# Fitting a minibinder to a Pandoraea secretion chaperone

The site on this CesD/SycD/LcrH family type III secretion system chaperone from Pandoraea posed a problem of shape and solvation. Its mostly helical surface was rich in leucine, alanine and other nonpolar residues, interspersed with polar and charged ones. A binder had to cover the greasy groups without burying unpartnered charges.

Target sequence, possibly one domain of the protein: MIPSAAVDVARQQKGIEMRPEAPHSDPEDRAAFLHACARYDAGDHESAVTHLTALLRKRPLHLGALKLLGYALYEREAYALAASPLITAAMLDSEDPEPAYVAACCLIKTQDVELARSVLQAVAEISRRIPLHAEFGLRARQLLATL

Starting binder, 94 residues: MSKKEALEEFEELVEKFEELLEEAEEKNKDEDYDEEIREILQDKTLWLISAKKLLKMMKEGDSGGDEEGGFSDEQYKLMRAFAKHLIAQARELQ

Structure prediction before any mutation:
């Protein structure tokens, strides 16, 4: 499966930053994030990982960076490393099932079936309550059945 | 499991992860590390910082609201999976 494009992640992040209650964001952080997005969409996942890791050391709960780092690591087949940022992102964004779904795929690849099952159950529940994401719910239930 | 019990379990798992990282750092501080081991420890420390910030957020949300607020069963499953995943990775440094 192919995770979302970085332009979609960037759009989500911009929406968060434009909320009235959002903390002031550092323009340099936004520029670093967008640069990493460009690297990711160009297929240079290694460069994206480097830049996103540096940003997360400065901003550990930056949601867009967590998602994109996880997706970049997933594309590099670094599954054990990808699971951490993806599950963190899933905890911070209760309305997007994709990070959790990708994390479960990573855990299956690393033979962590019990954890993968638990994460997939969370994906299925989130998707059941949010009709826009019904496809992720179906995928999660299908994958659960193979475990 | 109650939300309070789930939060206590998450906190215990984060503390376990921190202990494992401290042990790995102590075990390896008296020798020259190759750069790979040092990078692995730096990456794990990032996730410890993230886990502690998540724990703080969850504690503040829970203590401020006893109504229907707090986190869902799905968030608990994710917190538990996160912490157990980190512990498993830290054990590989032993």
């Amino acid at each position: 499966m192919i995770p979302s494009a970085a332009v979609d992640v960037a759009r989500q992040q911009k929406g968060i930053e434009m909320r009235p209650e959002a903390p002031h964001s550092d323009p340099e952080d936004r520029a670093a994030f967008l640069h990493a997005c460009a690297r990711y969409d160009a297929g240079d996942h290694e460069s994206a990982v480097t830049h996103l890791t540096a940003l997360l050391r400065k901003r550990p709960l930056h949601l867009g960076a967590l998602k994109l780092l996880g997706y970049a690591l997933y594309e590099r087949e670094a599954y054990a490393l990808a699971a951490s940022p993806l599950i963190t992102a899933a905890m911070l964004d209760s309305e997007d099932p994709e990070p959790a779904y990708v994390a479960a795929c990573c855990l299956i690849k690393t033979q962590d079936v019990e954890l993968a099952r638990s994460v997939l159950q969370a994906v299925a529940e989130i998707s059941r309550r949010i009709p826009l994401h019904a496809e992720f719910g179906l995928r999660a239930r299908q994958l659960l059945a193979t475990l | 499991m109650s939300k309070k019990e789930a939060l206590e379990e998450f906190e215990e798992l984060v503390e376990k992860f921190e202990e494992l990282l401290e042990e790995a750092e102590e075990k390896n501080k008296d020798e020259d590390y190759d750069e790979e081991i040092r990078e692995i420890l730096q990456d794990k420390t990032l996730w410890l910082i993230s886990a502690k910030k998540l724990l703080k957020m969850m504690k503040e949300g829970d203590s401020g609201g006893d109504e229907e607020g707090g986190f869902s069963d799905e968030q608990y499953k994710l917190m538990r999976a996160f912490a157990k995943h980190l512990i498993a990775q830290a054990r590989e440094l032993q």

The binder met the target through its second and third helices. All structures and binding effects here were computed, not measured, and may be mistaken.

## Round 1

The binder was modified by H to I at position 85 and Q to L at position 89, and its predicted affinity fell. H85 had hydrogen-bonded to the backbone of target A80. Isoleucine reached target A83, I87 and L107 but could not form that bond, a plausible cost, while L89 only grazed A80. The starting design remained the current lead.

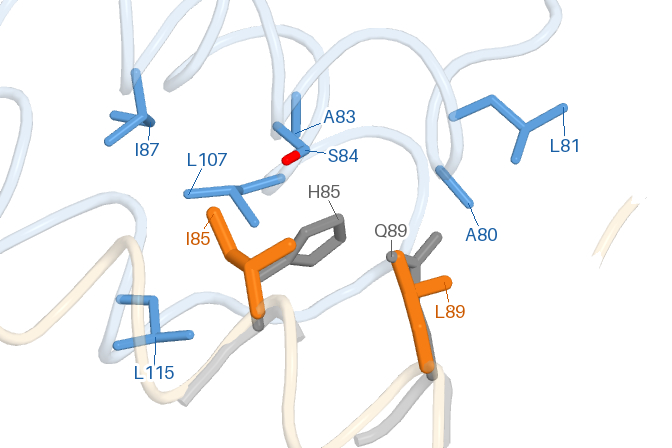
H to I at position 85 and Q to L at position 89 near target A80, A83, I87 and L107, with old side chains gray, new ones orange and target residues blue. Here and below, any dashes link polar atoms that lie close in one sampled model; the description keeps to bonds found in a majority of the models.

## Round 2

With R to Q at position 38 and M to F at position 58, predicted binding was stronger than in the current lead. Neither residue at 38 kept contact with the target. In the second helix, however, F58 settled against target M91, where M58 had found no lasting partner. Aromatic rings pair well with methionine, making this the likelier, though untested, source of the gain. Both mutations were carried forward.

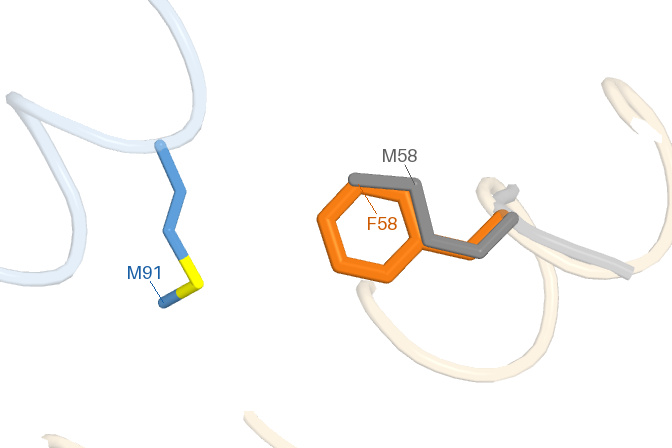
M to F at position 58 beside target M91.

## Round 3

F to I at position 58 together with L to F at position 78 was expected to weaken binding. I58 lost target M91. In the third helix, F78 exchanged target I87 for A100 and I126, while binder L54 and M57 lost target L92. The bulkier ring may have shifted the fit, and the pair was dropped.

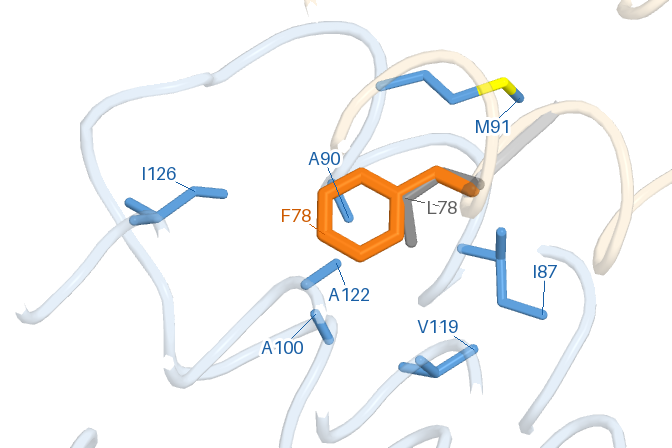
L to F at position 78 among target I87, A90, M91, A100, V119, A122 and I126.

## Round 4

After K to V at position 84 and H to T at position 85, computed affinity declined. V84 preserved the contact with target L115, but the short T85 gave up target A80 and A83. Binder Q89 took over hydrogen bonding to the A80 backbone, apparently without making up the loss. Neither mutation was kept.

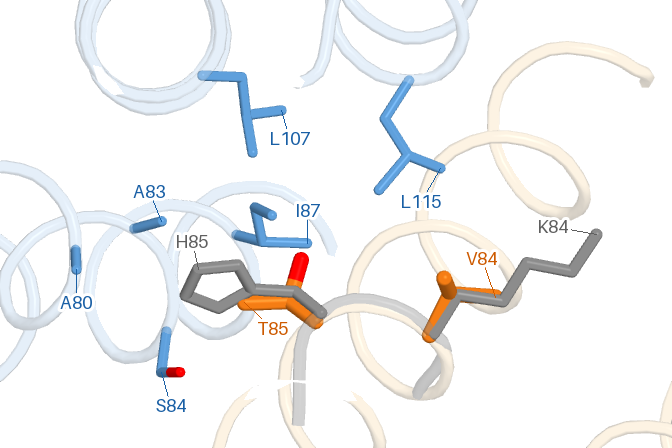
K to V at position 84 and H to T at position 85 near target A80, A83 and L115.

## Round 5

The variant with K to T at position 77 and H to Y at position 85 was predicted to bind more weakly than the current lead. T77 touched target S118 instead of Q121. Y85 retained a hydrogen bond to the target A80 backbone and extended to L107, D112 and L115. That bond alone therefore did not secure the outcome, and the variant was set aside.

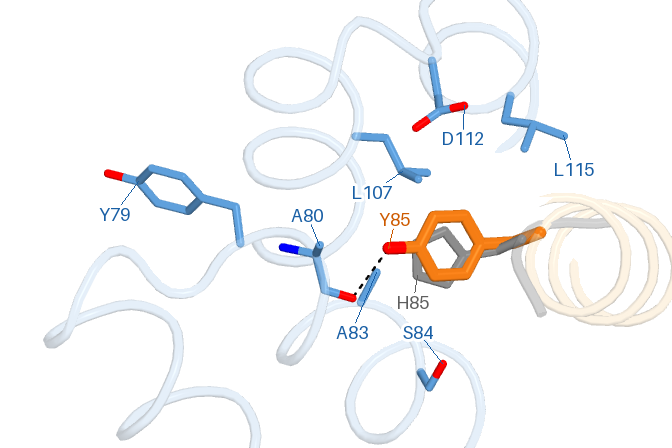
H to Y at position 85 near target A80, A83, L107, D112 and L115.

## Round 6

L to D at position 54 with H to G at position 85 was expected to make binding far weaker. No reliable bound arrangement emerged. L54 had lain against target L61, M91 and L92, where a carboxylate would be costly to bury, and glycine both removed the histidine's contacts and could loosen the helix. Both mutations were discarded.

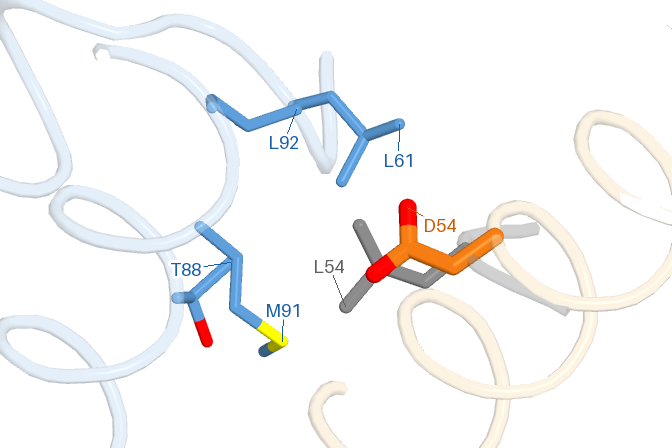
L to D at position 54, overlaid on the earlier design's pose, near target L61, M91 and L92.

## Round 7

The binder received Q to E at position 75 and K to R at position 77, and its predicted affinity held about steady. R77 formed a hydrogen bond with target Q121 and a salt bridge with E125. Meanwhile E75 lost the glutamine's hydrogen bond to the target M91 backbone, and binder F58 slipped off M91. Gains and losses may have cancelled, and the current lead stood.

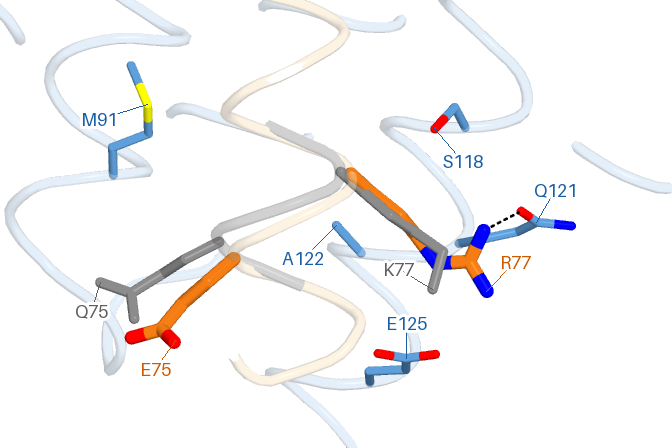
Q to E at position 75 and K to R at position 77 near target M91, Q121 and E125.

## Round 8

In the variant carrying S to P at position 50 and F to P at position 82, modelled binding was far weaker than in the current lead. The complex could not be placed with confidence. Proline lacks the amide hydrogen that sustains a helix, so both binding helices may have been distorted. The ring covering target S84, I87 and M91 was also gone. The pair was rejected.

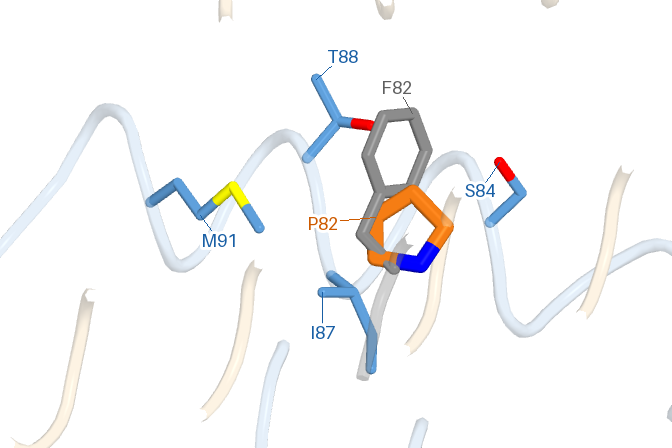
F to P at position 82 near target S84, I87 and M91.

## Round 9

W to L at position 47 with L to W at position 54 was expected to weaken binding greatly. Again there was no dependable structure to inspect. W47 had spanned target L66, L69, S84 and P85, which leucine might cover less fully, while tryptophan may have overfilled the space beside target L61, M91 and L92. Neither mutation was retained.

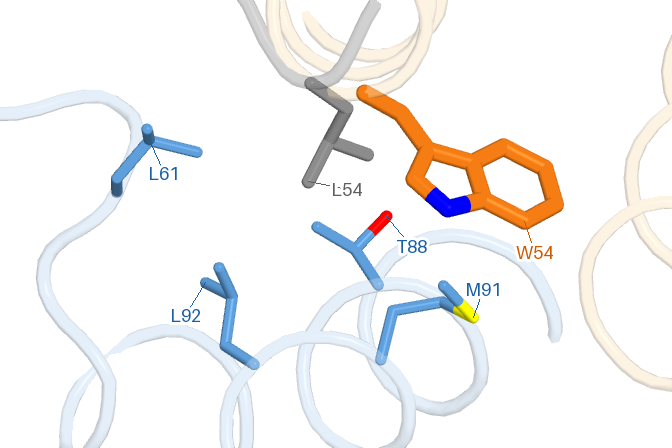
L to W at position 54 near target L61, M91 and L92.

## Round 10

With A to V at position 81 and F to L at position 82, predicted affinity rose. Alanine had only brushed target L115 and V119, whereas valine rested against both. L82 kept target I87 and M91 while releasing S84, and binder Q75 gained contact with M91 and S94. Enlarging one residue and shrinking its neighbor may have seated the third helix better. This variant became the current lead.

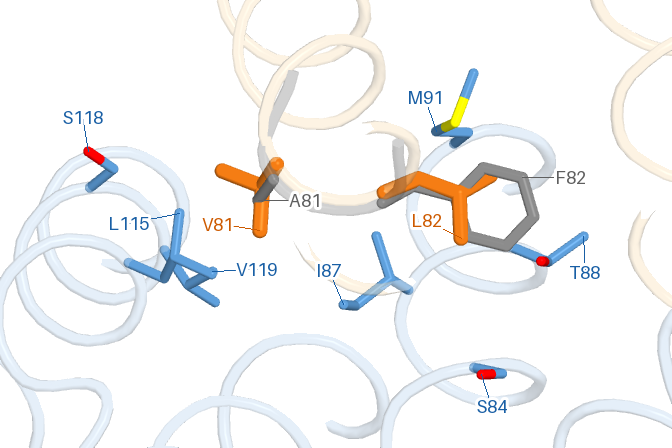
A to V at position 81 and F to L at position 82 near target I87, M91, L115 and V119.

## Round 11

The variant with W to N at position 47 and M to F at position 79 was predicted to bind about as strongly as the current lead. F79 touched target M91, as methionine had. N47 surrendered nearly all the tryptophan's contacts, and binder D43 lost its salt bridge to target R57. This tolerance suggested that position 54 had been the main difficulty in round 9. The current lead was unchanged.

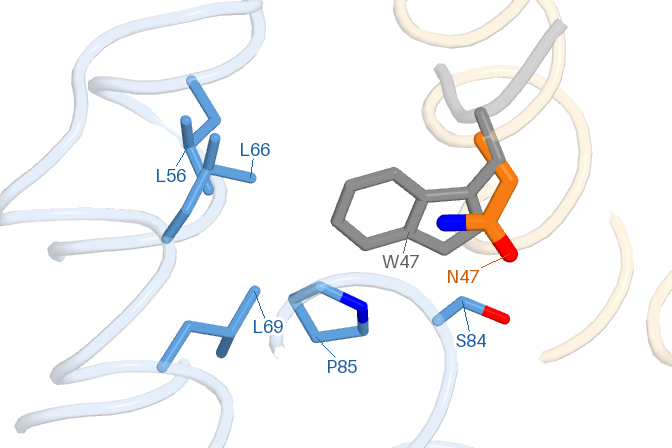
W to N at position 47 near target L66, L69, S84 and P85.

## Round 12

K to E at position 16 with H to F at position 85 was expected to weaken binding. Position 16, in the first helix, had no lasting target contact either way, which directed suspicion to 85. Phenylalanine reached target L107, D112 and L115 but lost the A80 backbone hydrogen bond. Histidine's combination of modest size and polarity seemed to suit this spot, and the mutations were dropped.

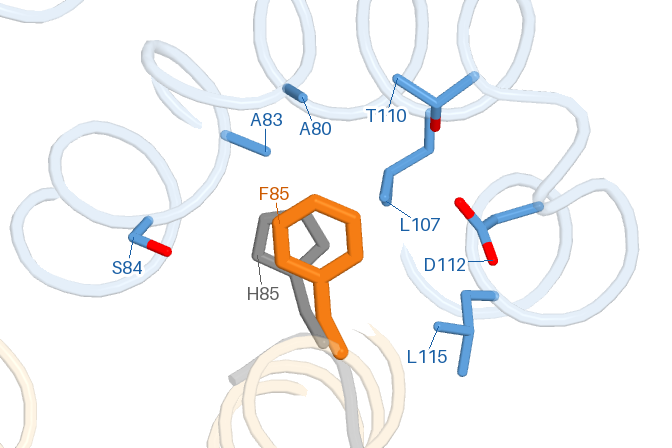
H to F at position 85 near target A80, A83, L107, D112 and L115.

## Round 13

Following S to Q at position 50 and V to E at position 81, computed affinity stayed about level. Q50 kept the hydrogen bond to the backbone of target P60 and leaned against P60 and L61. E81 still met target L115 and V119 and added S118, perhaps using its methylene groups while its charge stayed solvated. The pair was not adopted.

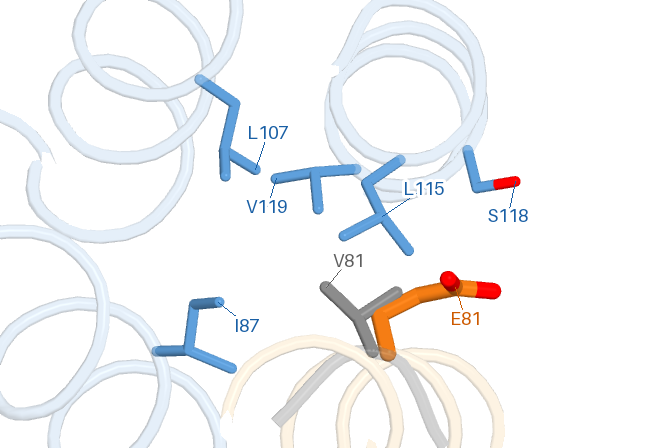
V to E at position 81 near target L115, S118 and V119.

## Round 14

With F to V at position 58 and K to Y at position 77, predicted binding was weaker than in the current lead. V58 scarcely reached target M91, and Y77 lost the lysine's contact with target S118 and hydrogen bond to Q121. Either loss could have been responsible. The current lead was kept.

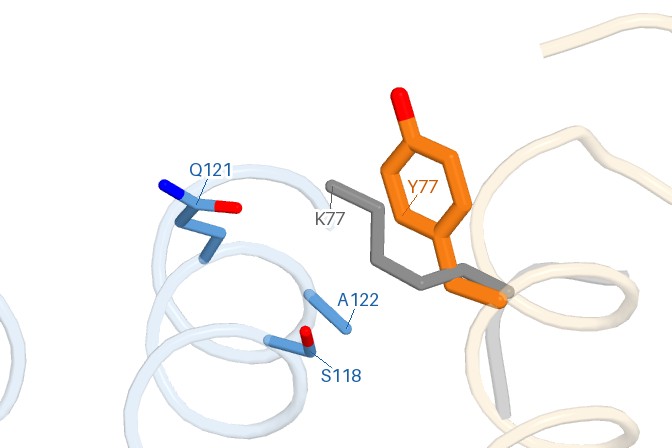
K to Y at position 77 near target S118 and Q121.

## Round 15

W to V at position 47 with K to V at position 84 was expected to leave binding about the same. V47 retained only target S84, V84 still met target L115, and the salt bridge from binder D43 to target R57 vanished. Tryptophan again appeared dispensable, and the tolerance of V84 pointed to T85 as the likelier liability in round 4. The variant was not taken forward.

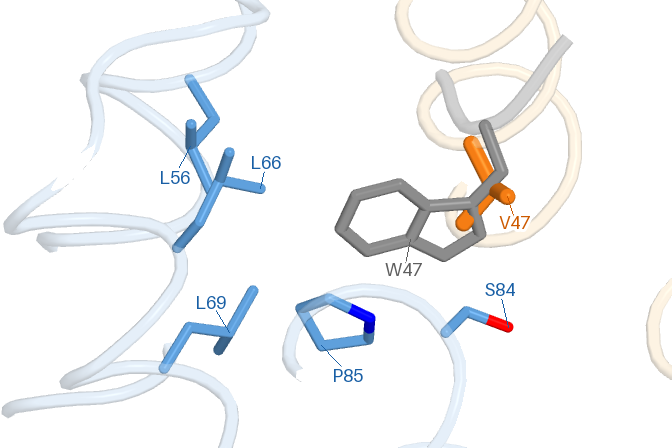
W to V at position 47 near target L66, L69, S84 and P85.

## Round 16

The binder was altered by F to L at position 58 and K to N at position 77, and its predicted affinity dropped. L58 only skimmed target M91, and binder L54 lost target L61 and L92. N77 hydrogen-bonded to the target S118 backbone in place of Q121. Both replacements may have lacked reach, and neither was kept.

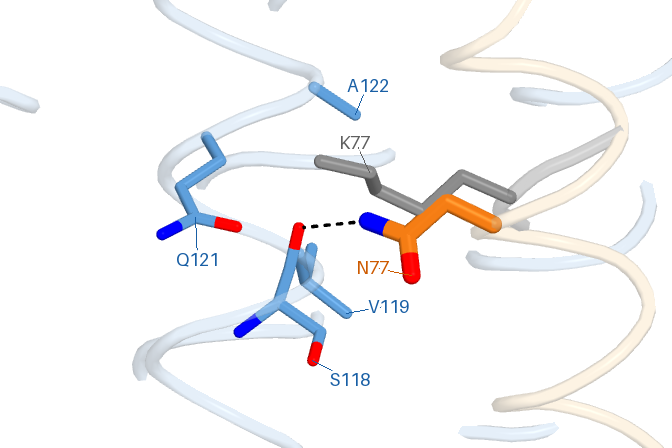
K to N at position 77 near target S118 and Q121.

## What this target wants from a binder

The best design came from round 10 and was predicted to bind far better than the start, with a confidently modelled interface. It carried R to Q at position 38, M to F at position 58, A to V at position 81 and F to L at position 82.

Final sequence: MSKKEALEEFEELVEKFEELLEEAEEKNKDEDYDEEIQEILQDKTLWLISAKKLLKMFKEGDSGGDEEGGFSDEQYKLMRVLAKHLIAQARELQ

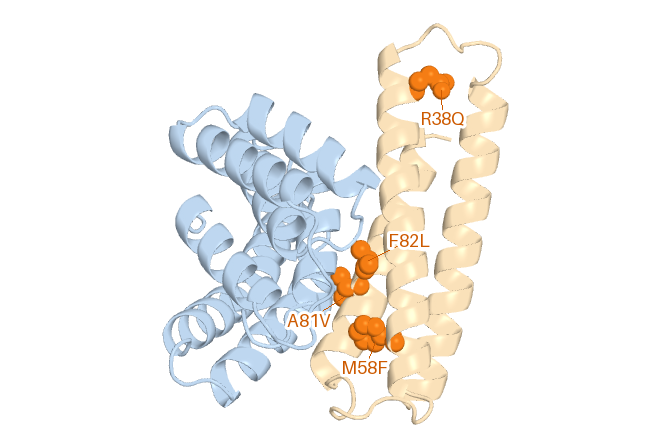
The final complex, with the target pale blue, the binder pale orange and side chains that differ from the start as orange spheres.

The predictions favored nonpolar coverage of target M91 and its neighbors, supplied by binder L54, F58, M79 and L82, with L78 and V81 extending it to target V119. An aromatic ring at 58 fared better than smaller aliphatic groups. At the polar margins, they favored histidine at 85, bonded to the target A80 backbone, and a long basic residue at 77, reaching target Q121. Position 47 tolerated smaller residues despite its broad contacts, and 81 accepted glutamate.

Because mutations came in pairs, each preference remained an inference. On that footing, the predictions argued against charge or great bulk at 54, a ring at 78, replacing H85, and proline within the binding helices.